Antibody edits against an AraC-type domain from Atribacteria

The binder covered one face of a helix near the target's C-terminus, along with nearby loops and a strand near the N-terminus. The target was an AraC-type arabinose-binding/dimerisation domain-containing protein from Atribacteria, and the binder was an antibody Fv. Every structure and outcome here was computed, and none was measured.

Target sequence: MKIKKNHELNGVQIPKPFNREVRIIFSPDIDEGCGCNLIQAIIYPFSKTDYRYRDRVEIVFIVSGKGIFVCNDQEYPIESDSAIFIEKGDKIQIVNTESKNLNLVSFYPNPYNSYELYQKLLNAAEMAQREKTEQ

Starting Fv: VH: EVQLVESGGGLVQPGGSLRLSCAASGFNSEYYIMNWVRQAPGKGLEWVANIIQLFGATYYVDSVRGRFTISRDNAKNSLYLQMNSLRAEDTAVYYCARDSDDYDEDDPVGFLYWGQGTLVTVSS VL: DIQMTQSPSTLSASVGDRVTITCRASQSIRSYLAWYQQKPRKAPKLLIYKASTLQSGVPSRFSGSGSGTEFTLTISSLQPDDFATYYCQQVYNPKLTFGGGTKVEIK

This is the structural model for those sequences.
Amino acid sequence: MKIKKNHELNGVQIPKPFNREVRIIFSPDIDEGCGCNLIQAIIYPFSKTDYRYRDRVEIVFIVSGKGIFVCNDQEYPIESDSAIFIEKGDKIQIVNTESKNLNLVSFYPNPYNSYELYQKLLNAAEMAQREKTEQ
Amino acid sequence: EVQLVESGGGLVQPGGSLRLSCAASGFNSEYYIMNWVRQAPGKGLEWVANIIQLFGATYYVDSVRGRFTISRDNAKNSLYLQMNSLRAEDTAVYYCARDSDDYDEDDPVGFLYWGQGTLVTVSS
Amino acid sequence: DIQMTQSPSTLSASVGDRVTITCRASQSIRSYLAWYQQKPRKAPKLLIYKASTLQSGVPSRFSGSGSGTEFTLTISSLQPDDFATYYCQQVYNPKLTFGGGTKVEIK
Repeated sequence: MKIKKNHELNGVQIPKPFNREVRIIFSPDIDEGCGCNLIQAIIYPFSKTDYRYRDRVEIVFIVSGKGIFVCNDQEYPIESDSAIFIEKGDKIQIVNTESKNLNLVSFYPNPYNSYELYQKLLNAAEMAQREKTEQ
Repeated sequence: EVQLVESGGGLVQPGGSLRLSCAASGFNSEYYIMNWVRQAPGKGLEWVANIIQLFGATYYVDSVRGRFTISRDNAKNSLYLQMNSLRAEDTAVYYCARDSDDYDEDDPVGFLYWGQGTLVTVSS
Repeated sequence: DIQMTQSPSTLSASVGDRVTITCRASQSIRSYLAWYQQKPRKAPKLLIYKASTLQSGVPSRFSGSGSGTEFTLTISSLQPDDFATYYCQQVYNPKLTFGGGTKVEIK
């Protein structure tokens, strides 16, 4: 049995234009017996994720805040206590439309290992920084 | 172009300390998993430690845990390995290494970029 | 920790031979395995990642296969430039590990 408190976990800071903070909570290669990933994202006020295809199922639960979920060019309002099932091949973006943080957790039933996940998140942060610098 | 340049190797007595440096250029090392790898004379490669700075995560091979500390100075874009309580078996060429820079969905995982290495000799 | 067992430790071969090197993981690492070539007094060179994907600029005579716990590196027709030491590495867990290496020597 493990208890992890998200405020005690370090996160990757992804800069504008996709200003958010991401934490890896559980992964199968670190947390023996865990068959999935659990990830927290805090999307800062009026910020958003990049608009990307998903290569596997992802389930998102909105812990707090409000925003818009974009899926395959369609927009859906989302709010706290909402769950979203994202299918492989969906192109998705999550937009925080409010002046408060949009706090969500992502669950991957077909998990990434933690090394791959670290690398993906670091790459996202580096790419956002390059776009910001080039403007 | 990506370059990694190690320094700080030398001769040290058992029980001594040494600090290795790796100067990174051509990329911002803050956004990468940075690694130390060593190779004892005539022996194979051994991964030593890594740091994922933005997550505040460090990992070590068991034989160096508690004796070696990996760290980074982001202002200097440099990686360090503080080696304390050195033993004869720590004698090796020490490399710093970085993963590939592929950003697509088939993210490669492996060390594409290596420094030239710096020799540490622990001997009486 | 994930242990990587590489065999053989040494292999003698002639130019033109088909060479096969094996690597076994102590637990499933899916396809998160890299292969390296190292020549004396040089840093290792990445050959293959994700078990079977050739790194850019690597000759097509090199190939990799496997998943889970069993992996192979094959050189279809050994060339003079291929006499070197080869290492596998798991990149599944952040506490990375290399195999013990396989030295390919001229017969």

Antibody residues carry H: or L: for the heavy or light chain and are numbered sequentially along each; target residues have no prefix. Each design was built on and compared with the baseline, the best design up to that point.

H:Y32N/H:Y103S was predicted to be neutral and was not kept. H:Y32 had only grazed L122 and E126, and asparagine still grazed L122. H:Y103 had brushed N123, E126 and M127, while serine made no lasting contact. Neither ring seemed to contribute much in this setting.

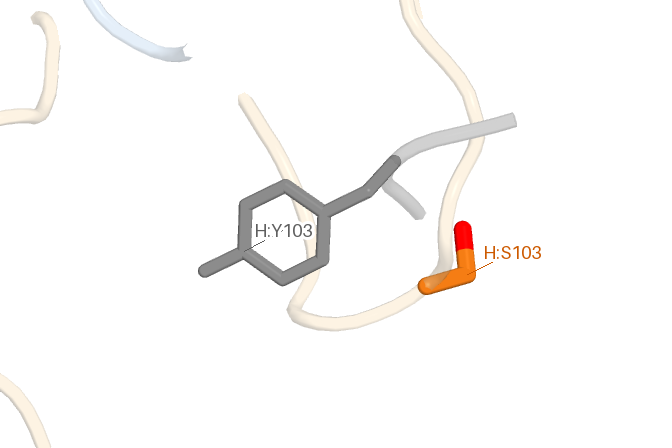
H:Y103S, with the old binder laid onto the new pose, the old side chain gray and the new one orange; target residues, blue in close-ups, are too distant to appear. In every panel, a dashed line is a polar contact in that particular model; a bond that most other predictions lack is treated as absent in the text.

H:F55V/L:Y92K was predicted to be strongly deleterious. H:F55, in CDR-H2, had nestled against V12, I24, Y118 and L121, with a backbone hydrogen bond to N10. L:Y92, in CDR-L3, had rested on D29 and N113. The variant could not be placed reliably on the target. Lost aromatic packing was a plausible cause, but neither edit could be singled out.

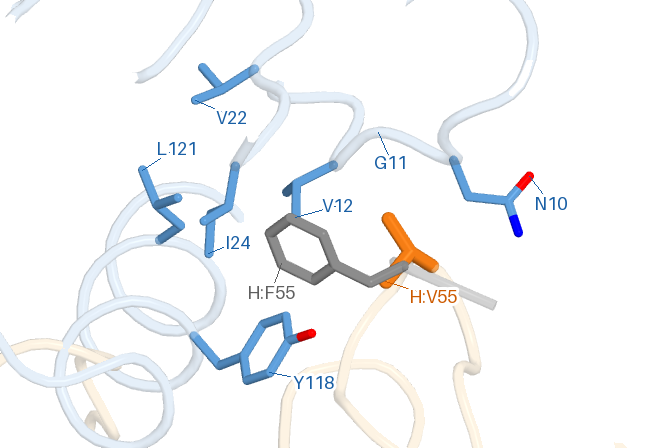
H:F55V laid onto the earlier pose, beside N10, V12, I24, Y118 and L121.

For H:L54F/L:Y32G/L:N93K, the prediction was strongly deleterious. H:L54 had lain against V12 and L122, L:Y32 had covered N113 and hydrogen-bonded to E116, and L:N93 had hydrogen-bonded to D29. No dependable binding mode emerged. Glycine could replace neither the ring nor the hydroxyl of tyrosine, though the other edits may also have hurt.

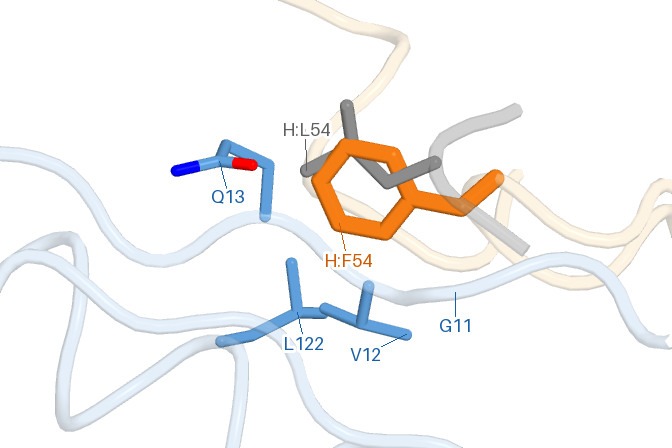
H:L54F with G11, V12, Q13 and L122.

H:Y31F/H:G56S came out neutral in the prediction, leaving the baseline unchanged. In CDR-H1, phenylalanine lay along A125, E126 and Q129 as tyrosine had, suggesting that the hydroxyl was dispensable here. H:S56, like glycine before it, only skimmed N10. H:Y32 gained packing and a hydrogen bond with E126, without a net benefit.

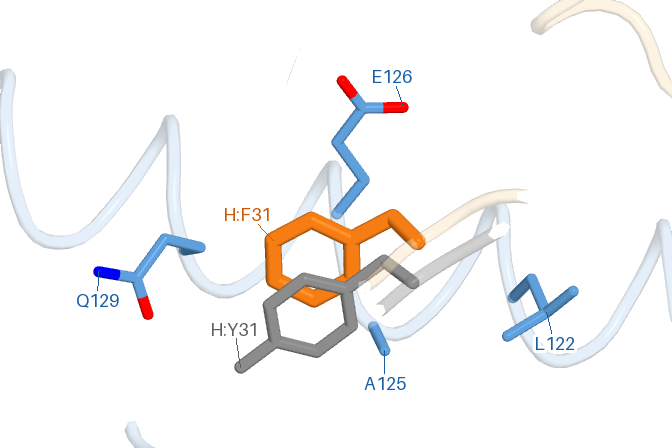
H:Y31F with L122, A125, E126 and Q129.

H:I52L/H:L54I/H:E105W was predicted to be highly deleterious. H:I52 had sat against Y118 and L122, and H:L54 against V12 and L122, whereas H:E105 had no stable partner. The new complex was too uncertain to interpret. The CDR-H2 edits preserved hydrophobicity but moved side-chain branches, which may have spoiled the fit around L122; the bulky tryptophan was another possible cause.

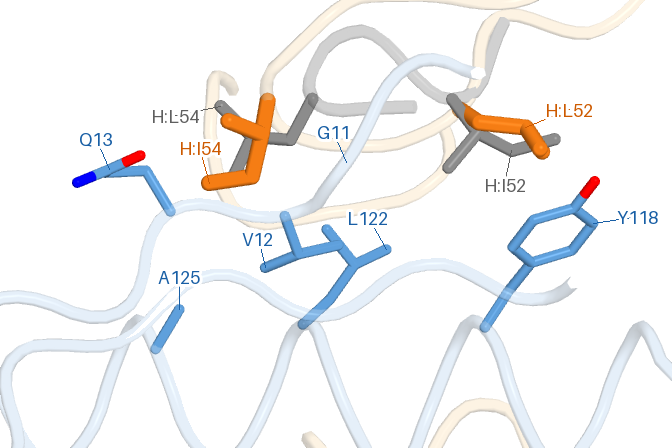
H:I52L/H:L54I laid onto the earlier pose, near V12, Y118, L122 and A125.

H:E30Q/H:D101R was predicted to be beneficial and became the baseline. In CDR-H3, H:D101 had made no persistent contact. Arginine stretched along Q119, L122 and N123, hydrogen-bonded to Q119 and formed a salt bridge with E126, which H:Y32 now also engaged. Position H:30 only brushed L122 before and after. The long, positive arginine was thus the likelier contributor, although both edits removed negative charge and neither was tested alone.

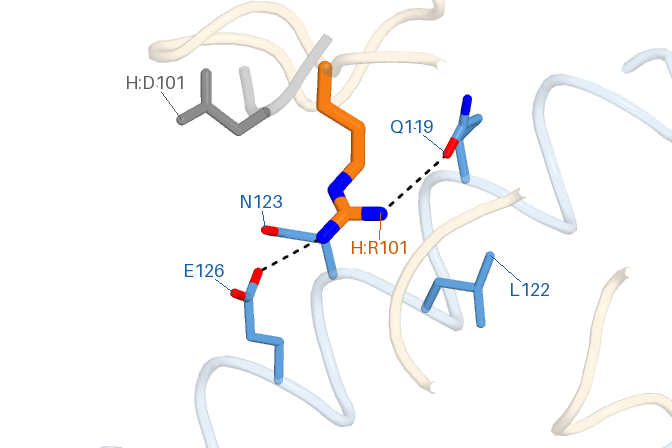
H:D101R with Q119, L122, N123 and E126.

The prediction for H:F55I/H:D107L/L:P94I was beneficial, and all three edits were carried forward. H:D107 had formed a salt bridge with K120 but sat close to the like-charged E116; leucine instead rested against E116. H:I55 covered N10, V12 and Y118, giving up the ring's reach to I24, L121 and L122, and L:I94 kept Y115 but lost Y118. Elsewhere, H:Y103 settled onto N123, while H:L54 left V12 and H:Y59 lost its hydrogen bond to Y118. Relief of charge repulsion may have outweighed these losses.

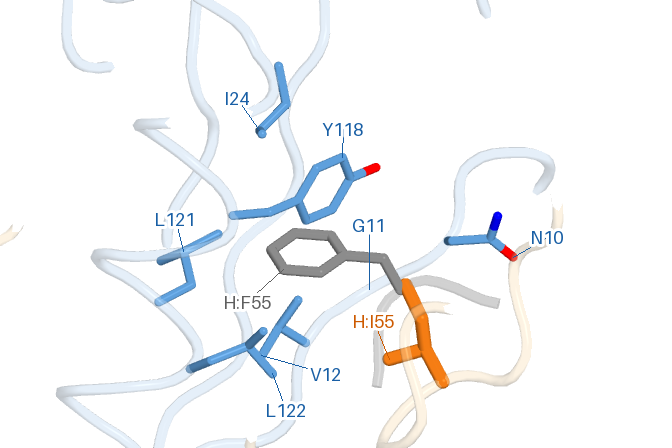
H:F55I with N10, V12, I24, Y118, L121 and L122.

H:I33F/L:I94F was predicted to be neutral and was set aside. H:F33 added Y118 and Q119 to the isoleucine's contacts with Y115 and L122, and L:F94 spread from Y115 to I30, S114 and Y118. H:Y103 reached M127 and R130, while H:I55 lost V12. The larger rings were accommodated, but broader contact brought no computed advantage.

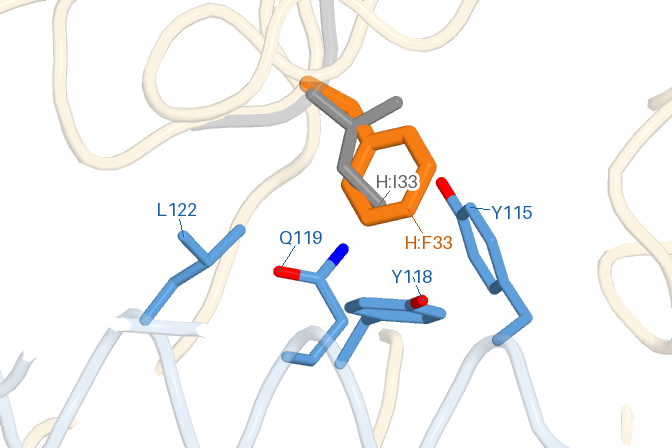
H:I33F with Y115, Y118, Q119 and L122.

With H:Y31M/L:N93H, the predicted effect was deleterious. Methionine preserved the packing along A125, E126 and Q129. Histidine lost the asparagine's hydrogen bond to the D29 backbone and only grazed D29 and Y115. Hydrogen bonds from H:R101 to the Q119 backbone and from the H:E105 backbone to K120 also disappeared, so the cost may have been mainly polar.

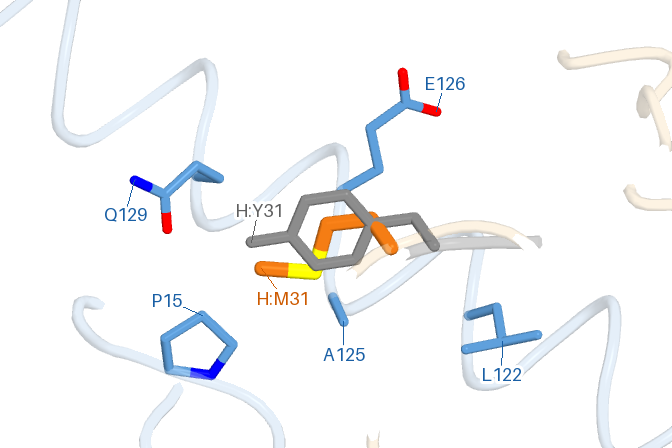
H:Y31M with P15, L122, A125, E126 and Q129.

H:I52L/L:I94D was predicted to be strongly deleterious. Leucine at H:52 retained Y118 but lost L122, and aspartate at L:94 gave up Y115 without finding another partner. The salt bridge from H:D106 to R52 was lost too. A charged group probably suited the aromatic surface of Y115 poorly. Both designs containing H:I52L fared badly, although neither isolated it.

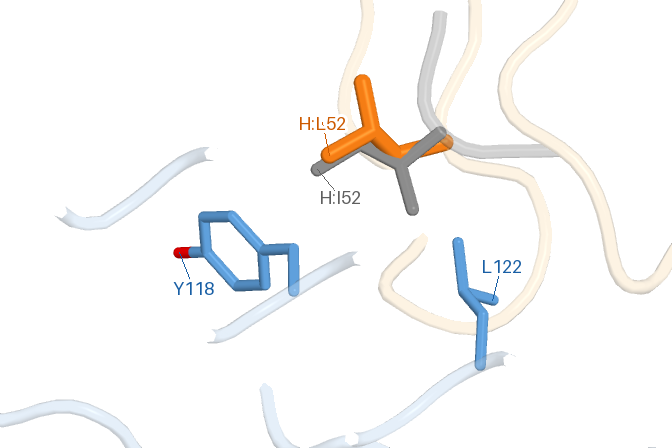
H:I52L with Y118 and L122.

H:D99A/H:D106G was predicted to be beneficial and gave the next baseline. H:D99 had leaned on Y115 and hydrogen-bonded to Q119. H:D106 had paired with R52, touched K120 and hydrogen-bonded to N123. Their small replacements made only glancing contacts, but H:R101 shifted its hydrogen bonding from Q119 to N123, the H:Y103 backbone also bonded to N123, and H:Y31 bonded to Q129. Local contacts did not explain the gain; less negative charge or a freer loop may have helped CDR-H3 settle.

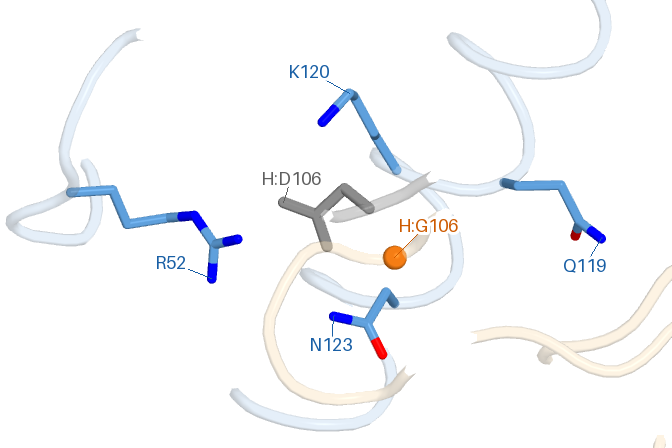
H:D106G with R52, Q119, K120 and N123.

H:Y103E/H:E105D had a neutral predicted effect and was not adopted. Position H:103 lost its packing against M127 and its backbone hydrogen bond to N123, and H:105 lost its backbone bond to K120. In possible compensation, H:R101 regained a bond to Q119, H:P108 met Q119, and H:L107 moved from E116 to K120.

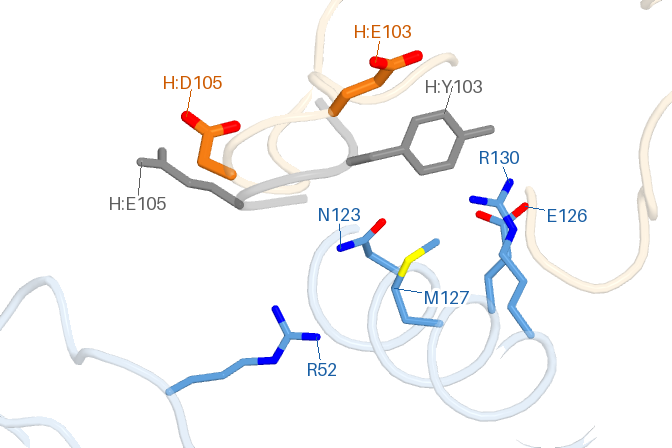
H:Y103E/H:E105D with R52, N123, E126, M127 and R130.

H:Y32S/H:A99L/H:R101F was predicted to be severely deleterious. H:S32 lost the tyrosine's packing and hydrogen bond with E126. H:F101 lay against Y115 and Q119, lacking the arginine's salt bridge to E126 and its bonds to N123 and the L122 backbone. H:L99 gained packing against Y115. The added hydrophobic contact apparently could not replace the polar network along the helix.

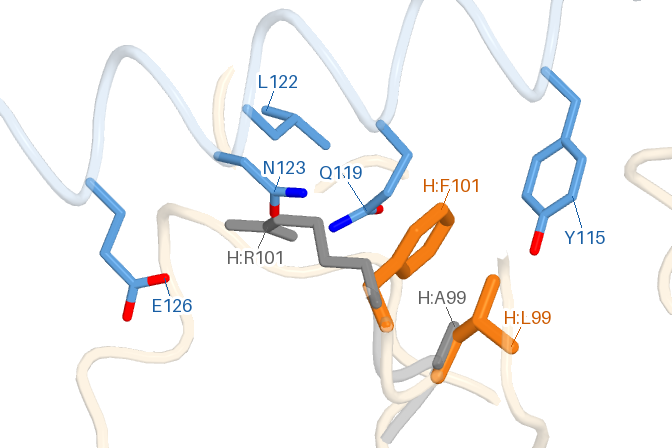
H:A99L/H:R101F with Y115, Q119, L122, N123 and E126.

For H:Y31I/H:Y32E, the computed outcome was strongly deleterious. H:I31 kept E126 but no longer covered A125 or engaged Q129. At H:32, a hydrogen-bond partner of E126 became a nearby negative charge. Repulsion and reduced packing probably both mattered, since losing the H:Y32 ring had been tolerated with asparagine in the starting Fv.

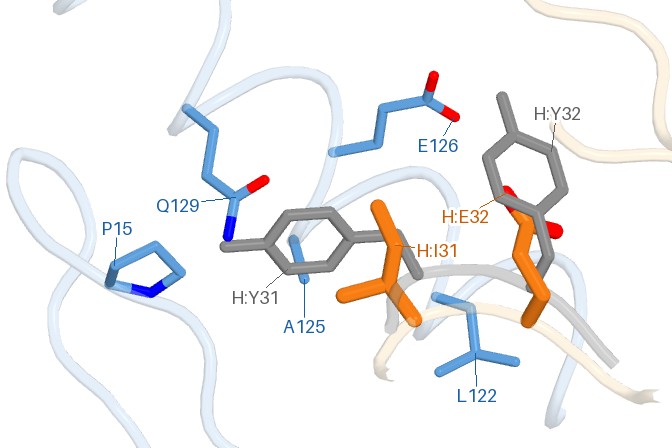
H:Y31I/H:Y32E with P15, L122, A125, E126 and Q129.

H:I55L/H:S100R/H:D102S was predicted to be highly deleterious. H:L55 kept N10 and V12 but traded Y118 for G11. H:R100 found no stable partner where serine had brushed Q119, while H:S102 turned a slight contact with N123 into a backbone hydrogen bond. H:R101 lost its packing against Q119 and L122, and H:Y31 its bond to Q129. The edits flanking H:R101 may have unseated it.

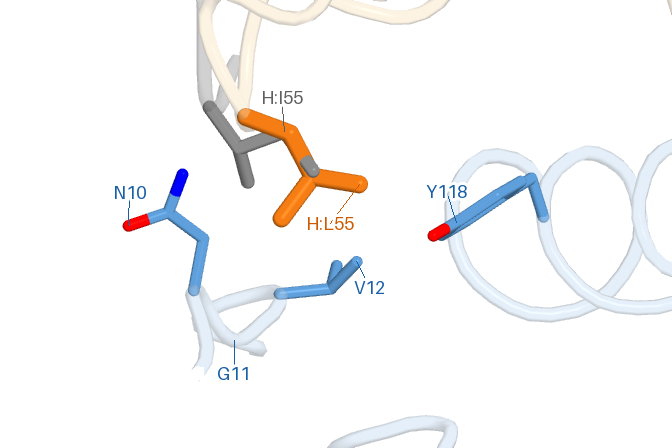
H:I55L with N10, G11, V12 and Y118.

H:S100D/H:L107Y was predicted to be beneficial and was kept. H:D100 made a backbone hydrogen bond to Q119, which serine had only grazed. H:Y107 lost the leucine's packing against E116 and had no lasting target contact. Neither new side chain directly explained the gain, which may have come from the shape of the loop.

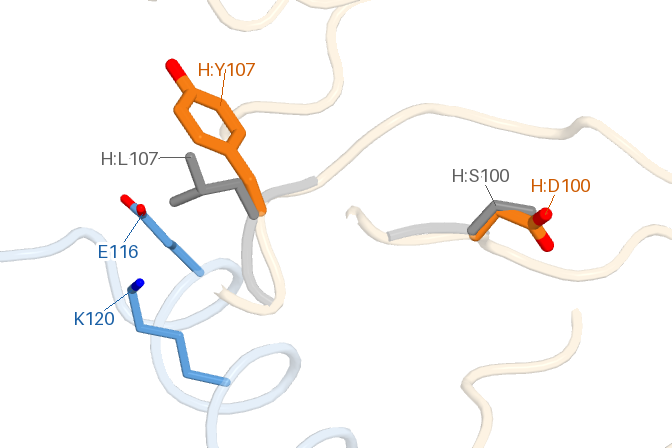
H:S100D/H:L107Y with E116 and K120.

That design was the best overall and was predicted to be far better than the start. It carried H:E30Q/H:F55I/H:D99A/H:S100D/H:D101R/H:D106G/H:D107Y/L:P94I, and its interface was modelled with confidence.

Final Fv: VH: EVQLVESGGGLVQPGGSLRLSCAASGFNSQYYIMNWVRQAPGKGLEWVANIIQLIGATYYVDSVRGRFTISRDNAKNSLYLQMNSLRAEDTAVYYCARADRDYDEGYPVGFLYWGQGTLVTVSS VL: DIQMTQSPSTLSASVGDRVTITCRASQSIRSYLAWYQQKPRKAPKLLIYKASTLQSGVPSRFSGSGSGTEFTLTISSLQPDDFATYYCQQVYNIKLTFGGGTKVEIK

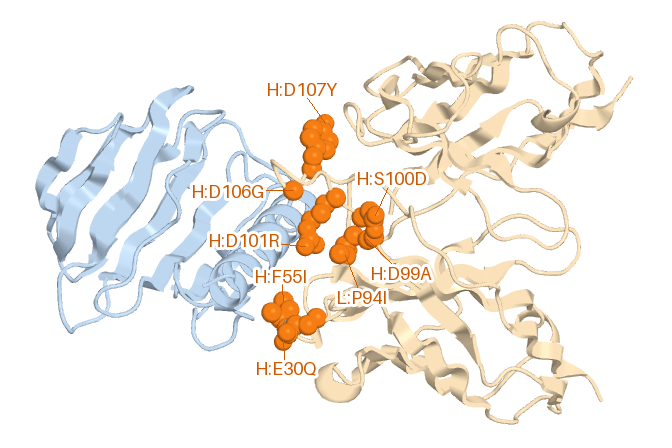
The whole final complex, with the target pale blue, the binder pale orange and side chains that differ from the start as orange spheres.

The predictions favored a binder that covered Y115, Y118 and L122 with hydrophobic side chains: isoleucine at H:33, H:52, H:55 and L:94, and leucine at H:54 and L:96. Further along the helix, they favored an aromatic ring at H:31 over A125, E126 and Q129, with H:Y32 and a long, positive H:R101 engaging E126. At the other end, L:Y32 and L:Y92 supplied packing and hydrogen bonds to E116 and N113. CDR-H3 did best with small residues at H:99 and H:106, aspartate at H:100, an uncharged H:107, and its backbone bonded to Q119, K120 and N123.

Because edits always came in groups, these preferences remained inferences. The predictions argued against acidic side chains facing E126 or Y115, replacing H:R101 with a hydrophobic ring, removing the light-chain tyrosines or L:N93, and treating leucine, isoleucine and valine as interchangeable in CDR-H2.